Substitutions in a nanobody against a DUF4258 domain-containing protein

The target was a DUF4258 domain-containing protein from Chloroflexota, possibly one domain of it: MSLRDIQERIQTNNYCLTRHALEECRARQIRLQDVKDAVSNGKVIETHVDDWGFDCFLVAGERFKGDVIHVACKIVEDVLQINMVYYPHPHLWEIDRKRKKR

The starting binder was a nanobody (VHH): QVQLQESGGGLVQPGGSLRLSCAASGFTSSRWLVGWFRQAPGKEREFVAASFWNRDPQNYADSVKGRFTISTDNAKNTVYLQMNSLNSGDTAVYYCAAKRVTINGDLDDDDNAYWGQGTQVTVSS

The predicted pose of the binder on its target:
Amino acid sequence: MSLRDIQERIQTNNYCLTRHALEECRARQIRLQDVKDAVSNGKVIETHVDDWGFDCFLVAGERFKGDVIHVACKIVEDVLQINMVYYPHPHLWEIDRKRKKR
Amino acid sequence: QVQLQESGGGLVQPGGSLRLSCAASGFTSSRWLVGWFRQAPGKEREFVAASFWNRDPQNYADSVKGRFTISTDNAKNTVYLQMNSLNSGDTAVYYCAAKRVTINGDLDDDDNAYWGQGTQVTVSS
Repeated sequence: MSLRDIQERIQTNNYCLTRHALEECRARQIRLQDVKDAVSNGKVIETHVDDWGFDCFLVAGERFKGDVIHVACKIVEDVLQINMVYYPHPHLWEIDRKRKKR
Repeated sequence: QVQLQESGGGLVQPGGSLRLSCAASGFTSSRWLVGWFRQAPGKEREFVAASFWNRDPQNYADSVKGRFTISTDNAKNTVYLQMNSLNSGDTAVYYCAAKRVTINGDLDDDDNAYWGQGTQVTVSS
């Protein structure tokens, strides 16, 4: 099962984050442990095959109760490669009031 | 600096076999992902097969699994595509491609790949 394969690699430290994913984590103040926790308790909500034939997964999980992040990853040479980490909702805007204000 | 040159294309009968070669140069000490893509007339370029240089795993498009085999030869700096049981759906220009993989397996450099000029494969009845 693909989710189990992803979680196993987190548990055995058989994973890496791309430079882009690390930068996104820093920019969004997401800790590495948050990513590990989200993958460990999350679920795969999307799958696709990338341009080079690797299976790609989008995992939705919580860094702590009520706080959901998305983790985009793929398995490359038996290593889980985390390519992107983000909030499913825009954090760049305040609640809809500011965006709808005008 | 990185250069890829395909060869081995041509005209082949249905059910026949053909082996494409891709001569590679300019690879540095980095790890490389290499592969084959193809583009049929009027269609978008599509993935065919990929392999890490010197290592598994190998990936194949569903339409070619069991018929095509990608391989590498370090001594000759060459990537091969062995194509068996060819049919008219395999007619296309075949491109060799390569992408650098960092020490950490990071592919966050703008996702730029290097491409060859292509070699025509035509399967005709």

The site on the target comprised strand residues Tyr15 to Leu17, Gly53, Phe54, Val76, Val79 and Gln81, helical Arg19 and Leu22, and loop residues Asn13, Asn14, Thr18, Asp51, Trp52, Glu77 and Asp78. Numbering runs sequentially along each chain, without an antibody scheme.

All structures and binding outcomes here came from prediction, not measurement. Each step made substitutions in the reference, the best binder up to that point. The first reference was the starting nanobody, which had no reliable pose on the target.

Step 1. Val34Trp + Asn59Leu + Leu107Asn changed one residue in each binding loop, CDR1, CDR2 and CDR3, none with a known target contact. The variant underperformed in silico and was dropped. It also lacked a reliable pose, leaving no structural explanation.

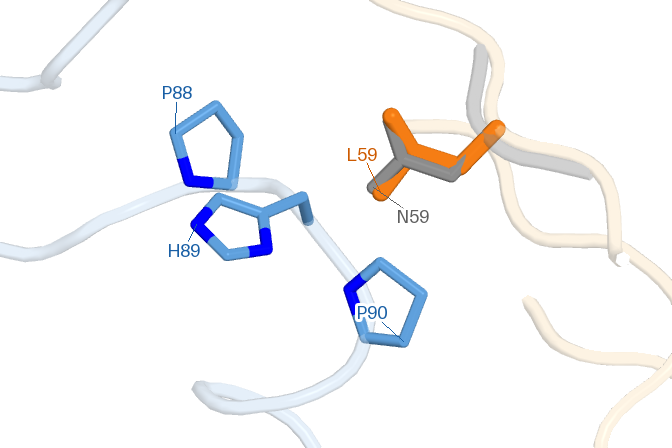
Asn59Leu near target Pro88, His89 and Pro90, with the old binder laid onto the new pose, the old side chain gray, the new one orange and target residues blue. Each close-up shows one of several predicted models, with close polar atoms joined by dashes; some don't hold up in repeat predictions, and the text doesn't count them.

Step 2. Leu33Trp + Lys99Thr enlarged a CDR1 side chain and removed a CDR3 charge, at positions with no assignable partners. The predicted effect was negative, and the reference stayed. The binder's placement remained too uncertain to say why.

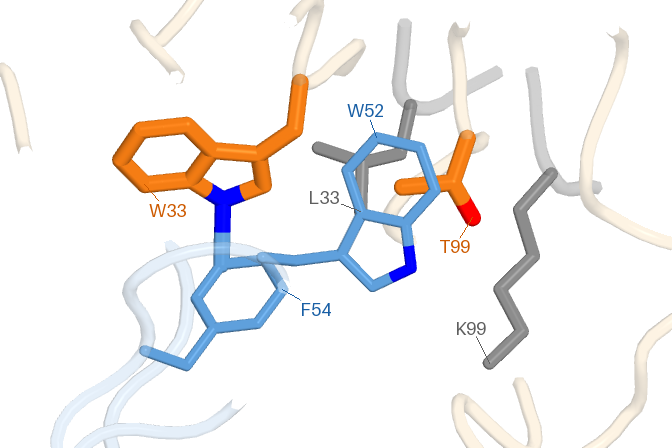
Leu33Trp + Lys99Thr with target Trp52 and Phe54.

Step 3. Asn59Met + Asp108Trp exchanged polar residues in CDR2 and CDR3, neither with established contacts, for hydrophobic ones. This pair underperformed in silico and was discarded. The extra nonpolar surface did not settle the binder into a pose.

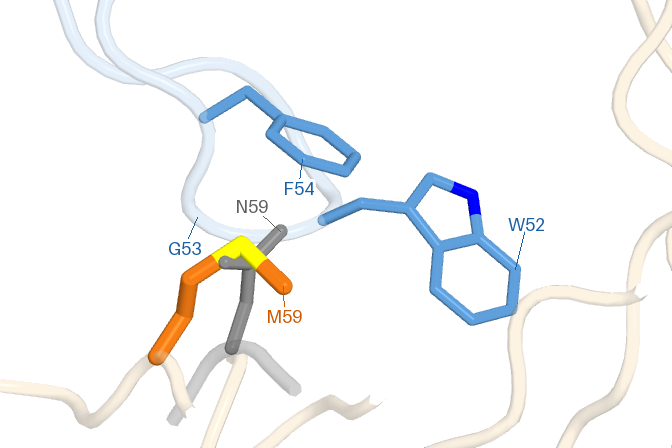
Asn59Met with target Trp52, Gly53 and Phe54.

Step 4. Asn59Val + Ala98Phe + Leu107Tyr put a branched side chain in CDR2 and two aromatic rings in CDR3, replacing residues whose partners were unknown. The predicted effect was neutral, so the reference was retained. No trustworthy contacts emerged.

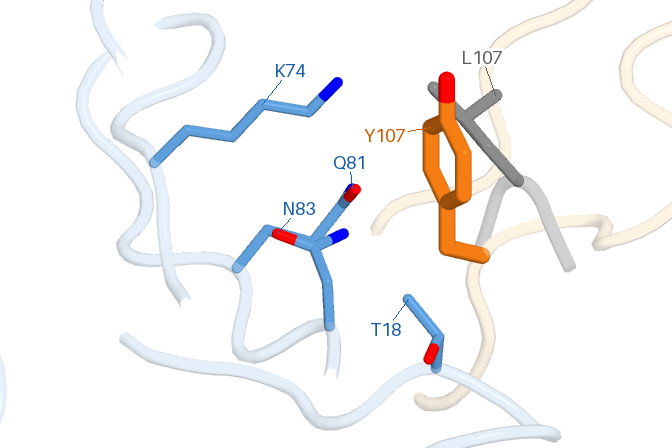
Leu107Tyr with target Thr18, Lys74, Gln81 and Asn83.

Step 5. Leu33Phe + Pro57Ala + Asp106Glu added a ring to CDR1, removed a CDR2 proline and lengthened a CDR3 acid, all without known contacts beforehand. In silico the combination underperformed, and it was set aside. Its pose was too doubtful to suggest a cause.

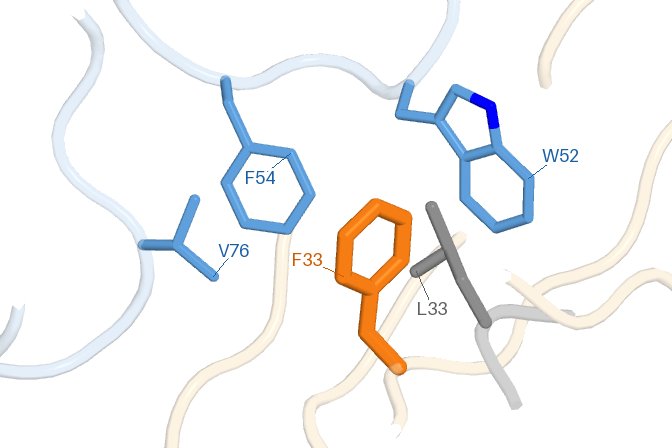
Leu33Phe with target Trp52, Phe54 and Val76.

Step 6. Asn59Phe + Asp106Tyr + Asp108Gln introduced aromatics into CDR2 and CDR3 and removed two negative charges, again from residues with no defined partners. The predicted effect was negative and nothing was kept. The variant still could not be placed with confidence.

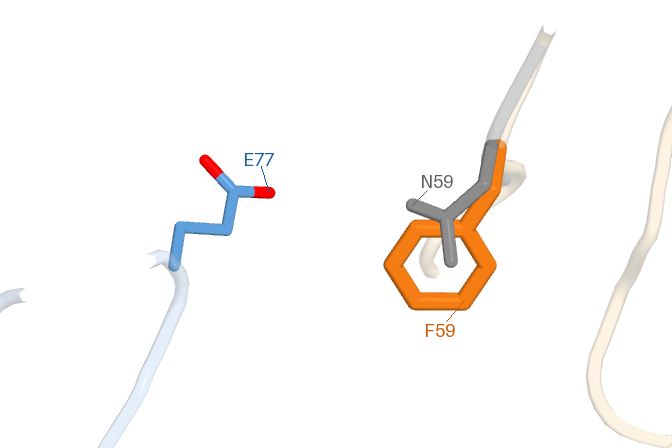
Asn59Phe near target Glu77, with the old binder laid onto the new pose.

Step 7. Pro57Leu + Ala97Leu + Asp108Gln placed leucines in CDR2 and at the base of CDR3 and neutralized a CDR3 acid. None of the old residues had dependable contacts. The variant underperformed in silico and was abandoned, with no credible pose to explain the result.

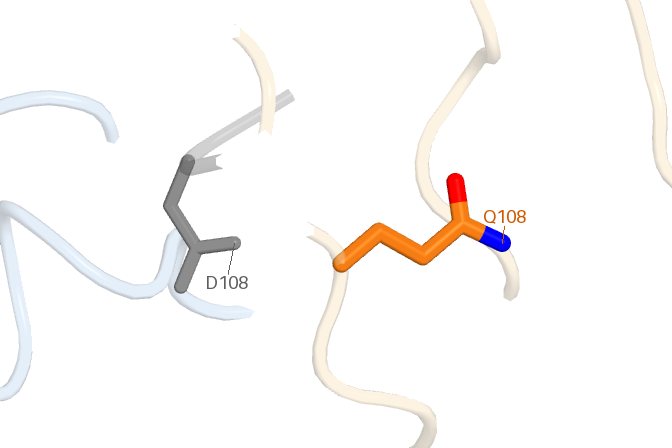
Asp108Gln, with the old binder laid onto the new pose and no target residue close enough to draw.

Step 8. Pro57Lys + Thr102Asn + Leu107Ala added a charge to CDR2, swapped a polar CDR3 residue and trimmed another CDR3 side chain, at positions with no established contacts. The predicted effect was positive, and this became the reference. A defined pose appeared, in which the backbone of binder Asn102 hydrogen-bonded to target Gln81, while Lys57 and Ala107 had no consistent partners. Because the bond used the main chain, the substitutions may have helped by changing loop shape, though none could be credited alone.

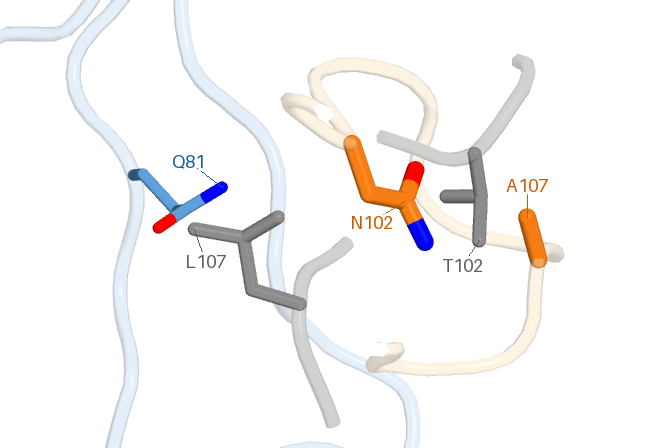
Thr102Asn + Leu107Ala with target Gln81.

Step 9. Ser30Gly + Lys57Ser + Ile103Leu touched all three loops. Ser30 and Lys57 had no steady contacts, whereas Ile103 rested on target Val76 and Val79. The variant outperformed the reference in silico and replaced it. Leu103 kept both valine contacts, Ser57 lay against target Glu77, and binder Ala50 gained packing on target Trp52. Gly30 stayed clear of the target. Leucine branches farther from the backbone than isoleucine and perhaps fitted the hydrophobic patch more easily, although the new CDR2 contacts could equally account for the gain.

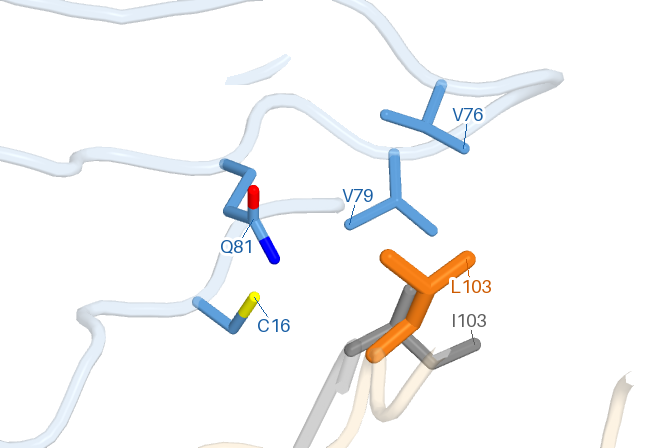
Ile103Leu with target Cys16, Val76, Val79 and Gln81.

Step 10. Val34Tyr + Ala50Val + Asp109His altered a residue in each loop. Val34 grazed target Trp52, Ala50 packed against it, and Asp109 lay on target Thr18. The predicted effect was negative, so the reference stood. The pose was no longer reliable. Two larger side chains may have crowded the target tryptophan, or the loss of the aspartate may have unsettled CDR3.

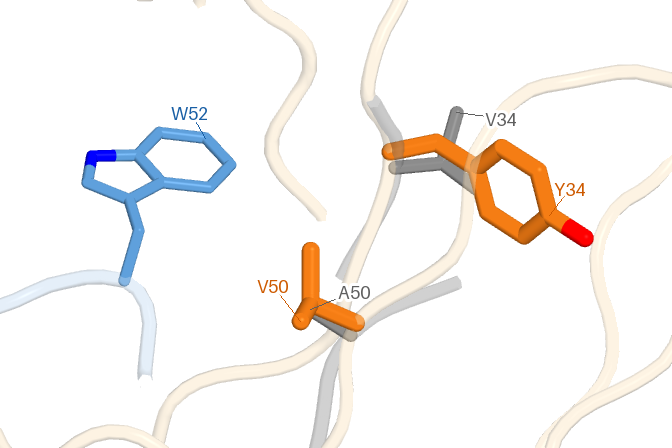
Ala50Val + Val34Tyr with target Trp52.

Step 11. Arg55Gly + Gln58Thr changed only CDR2. Arg55 packed against target Glu77 and formed a salt bridge with it, while Gln58 had no regular partner. The pair underperformed in silico and was not kept. Gly55 scarcely reached the glutamate, and Thr58 found no contact. Binder Ala50 and Ser57 lost their packing, and binder Lys99 came close to the similarly charged target Lys74. The likely cost was giving up the ion pair and nearby packing with nothing in their place.

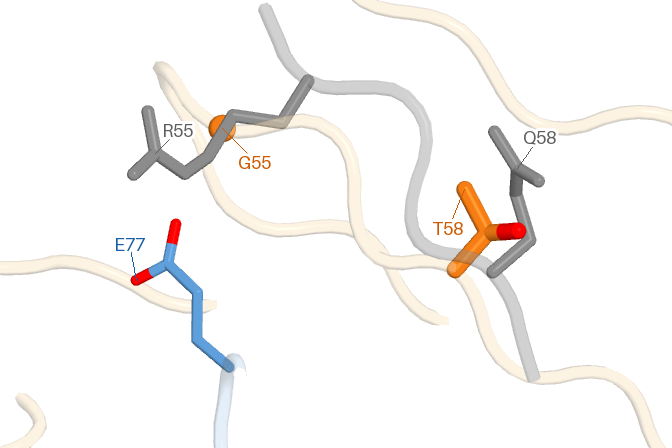
Arg55Gly + Gln58Thr with target Glu77.

Step 12. Asn102Ala + Leu103Phe + Asp109Gly changed only CDR3. Asn102 lightly touched target Gln81, Leu103 sat on target Val76 and Val79, and Asp109 met target Thr18. The predicted effect was negative, leaving the reference in place. Ala102 and Phe103 merely brushed target Cys16, and Gly109 had no lasting contact. The loop had lost packing at two points, possibly because a rigid ring fitted the valines poorly and glycine had no side chain to offer the threonine.

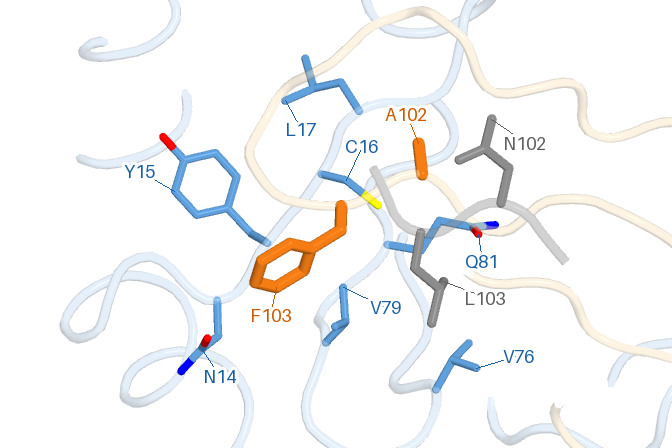
Leu103Phe + Asn102Ala with target residues including Cys16, Val76, Val79 and Gln81.

Step 13. Phe52Val + Arg55Gly + Asn104Arg shrank two CDR2 residues and added a CDR3 charge. Phe52 contacted target Phe54, Val76 and Glu77, Arg55 held its salt bridge to that glutamate, and Asn104 grazed target Cys16. In silico this variant outperformed the reference, and it was carried forward. Val52 packed only on target Glu77, while Gly55 and Arg104 made marginal contacts. Binder Arg31 also lost a salt bridge to the glutamate, and Ala50 and Ser57 lost packing. However, the backbones of binder Asp56 and Ser57 now hydrogen-bonded to target Glu77, despite the aspartate's like charge. Removing the phenylalanine may have let CDR2 settle around the glutamate, which would explain why Arg55Gly fared differently here than in step 11.

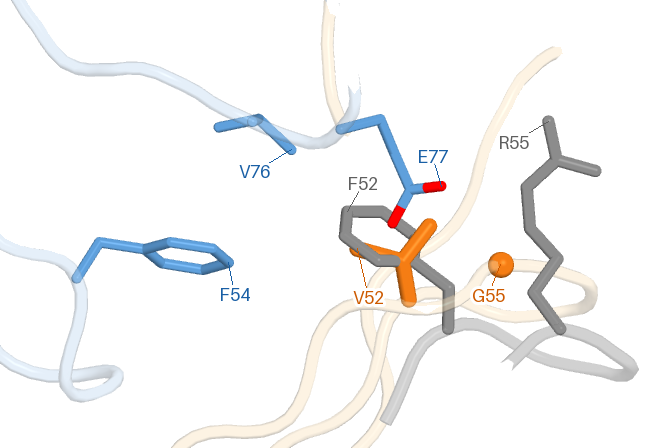
Phe52Val + Arg55Gly with target Phe54, Val76 and Glu77.

Step 14. Asn59Phe + Leu103Ile + Asp109Arg altered three contact residues. Asn59 in CDR2 hydrogen-bonded to the backbone of target Trp52 and Gly53 and packed on target Gly53 and Phe54. In CDR3, Leu103 covered the two target valines and Asp109 touched target Thr18. The predicted effect was strongly negative, and the variant was rejected. No reliable pose remained. Isoleucine had been compatible with a pose in step 8, so the likelier causes were phenylalanine's inability to form asparagine's hydrogen bonds and the charge reversal at 109.

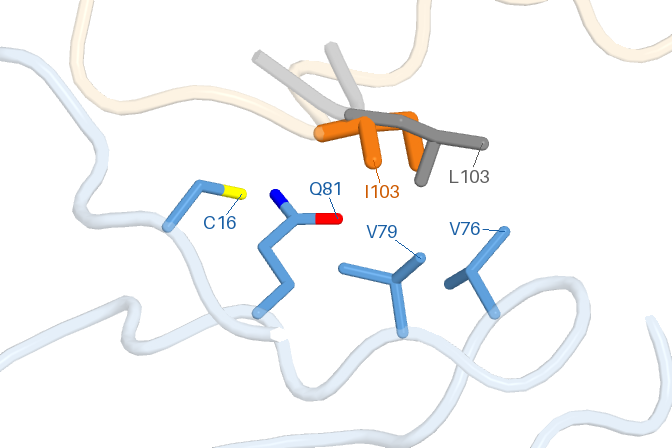
Leu103Ile with target Cys16, Val76, Val79 and Gln81.

Step 15. Ser57Lys + Ala113Val lengthened a side chain in each of CDR2 and CDR3. Ser57 made several hydrogen bonds with target Glu77, and Ala113 just reached target Trp52. The pair outperformed the reference in silico and took its place. Lys57 kept the backbone bond to the glutamate and added a salt bridge to target Asp78, while Val113 packed against the tryptophan. Both plausibly helped. Lysine had found no partner here in step 8, so its value probably depended on the rearranged CDR2.

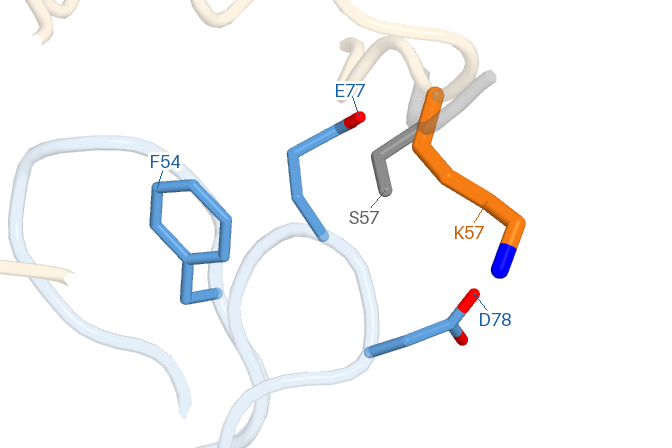
Ser57Lys with target Phe54, Glu77 and Asp78.

Step 16. Val34Asp + Asn102Tyr + Leu103Lys put charges in CDR1 and CDR3 and added a CDR3 ring. Val34 skimmed target Trp52, the Asn102 backbone bonded to target Gln81, and Leu103 packed on target Val76 and Val79. The variant underperformed in silico by a wide margin and was discarded. Tyr102 packed on target Cys16, Thr18 and Gln81 but lost the hydrogen bond, Lys103 left the valines, and Asp34 still barely met the tryptophan. Binder Val101 gained contact with target Val76, but Asn59 lost target Phe54 and Lys99 approached target Lys74. Placing charges beside nonpolar surfaces probably cost more than the new packing returned.

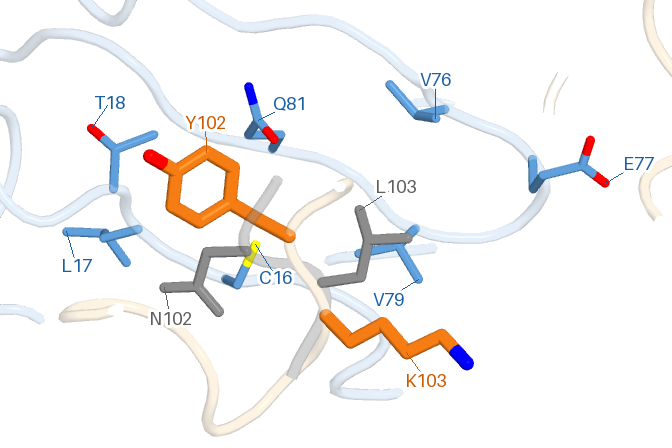
Asn102Tyr + Leu103Lys with target residues including Cys16, Thr18, Val76, Val79 and Gln81.

Step 17. Arg100Lys + Gly105Arg + Asn112Thr all lay in CDR3. Arg100 and Asn112 had no consistent contacts, and Gly105 only grazed target Cys16. The predicted effect was positive, and the variant became the reference. Arg105 packed on target Asn13 and Tyr15 and hydrogen-bonded to their backbones, while Lys100 and Thr112 remained without partners. Binder Asp109 gained a bond to the backbone of target Arg19, and Asn59 lost its bond to target Gly53. Arginine's reach and its several hydrogen-bond donors made it the likeliest contributor, although it was not tested alone.

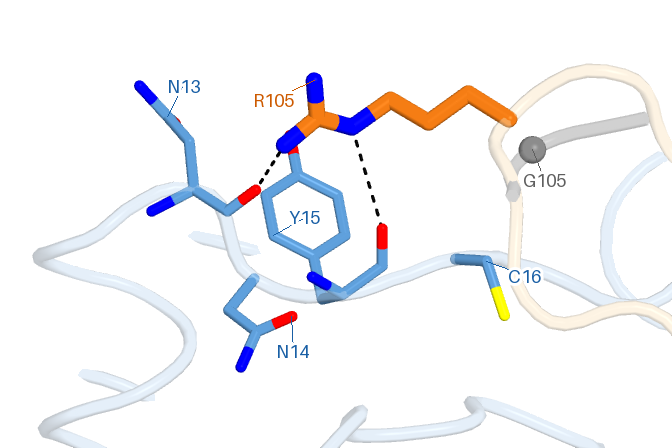
Gly105Arg with target Asn13, Asn14, Tyr15 and Cys16.

The step 17 design, which combined the changes from steps 8, 9, 13, 15 and 17, was the best overall. It far outperformed the start in silico and had a confidently predicted interface. Its sequence was: QVQLQESGGGLVQPGGSLRLSCAASGFTSGRWLVGWFRQAPGKEREFVAASVWNGDKQNYADSVKGRFTISTDNAKNTVYLQMNSLNSGDTAVYYCAAKKVNLRRDADDDDTVYWGQGTQVTVSS

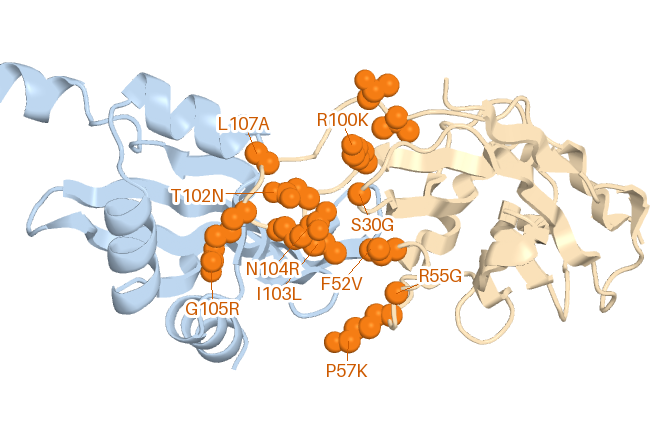
The whole final complex, with the target pale blue, the binder pale orange and side chains that differ from the start as orange spheres.

The predictions favored a binder that enclosed target Trp52 with hydrophobic surface, supplied by Leu33, Ala97, Val113, the aliphatic part of Lys99, and framework Phe37 and Phe47. Beside these, they favored asparagine at binder position 59, bonding to the tryptophan's backbone and packing on target Gly53 and Phe54. At the acidic target loop, they favored small residues at binder positions 52 and 55 together, backbone bonds from positions 56 and 57 to target Glu77, and a lysine at 57 reaching target Asp78.

Along CDR3, the predictions favored Asn102 bonding to target Leu17 and Gln81, and the aliphatic Leu103 on target Val76. They also favored a long hydrogen-bond donor, Arg105, at target Asn13 and Tyr15, with small Ala107 against target Arg19 and Asp109 at target Thr18 and Arg19.

The predictions disfavored variants with bulk or charge at binder position 34, a ring or charge at 103, or any tested replacement for Asp109. Hydrophobic residues at 59 never appeared in an improved design, and Arg55Gly appeared in one only alongside Phe52Val and Asn104Arg. Since every substitution was tested with others, these preferences were inferences from combinations.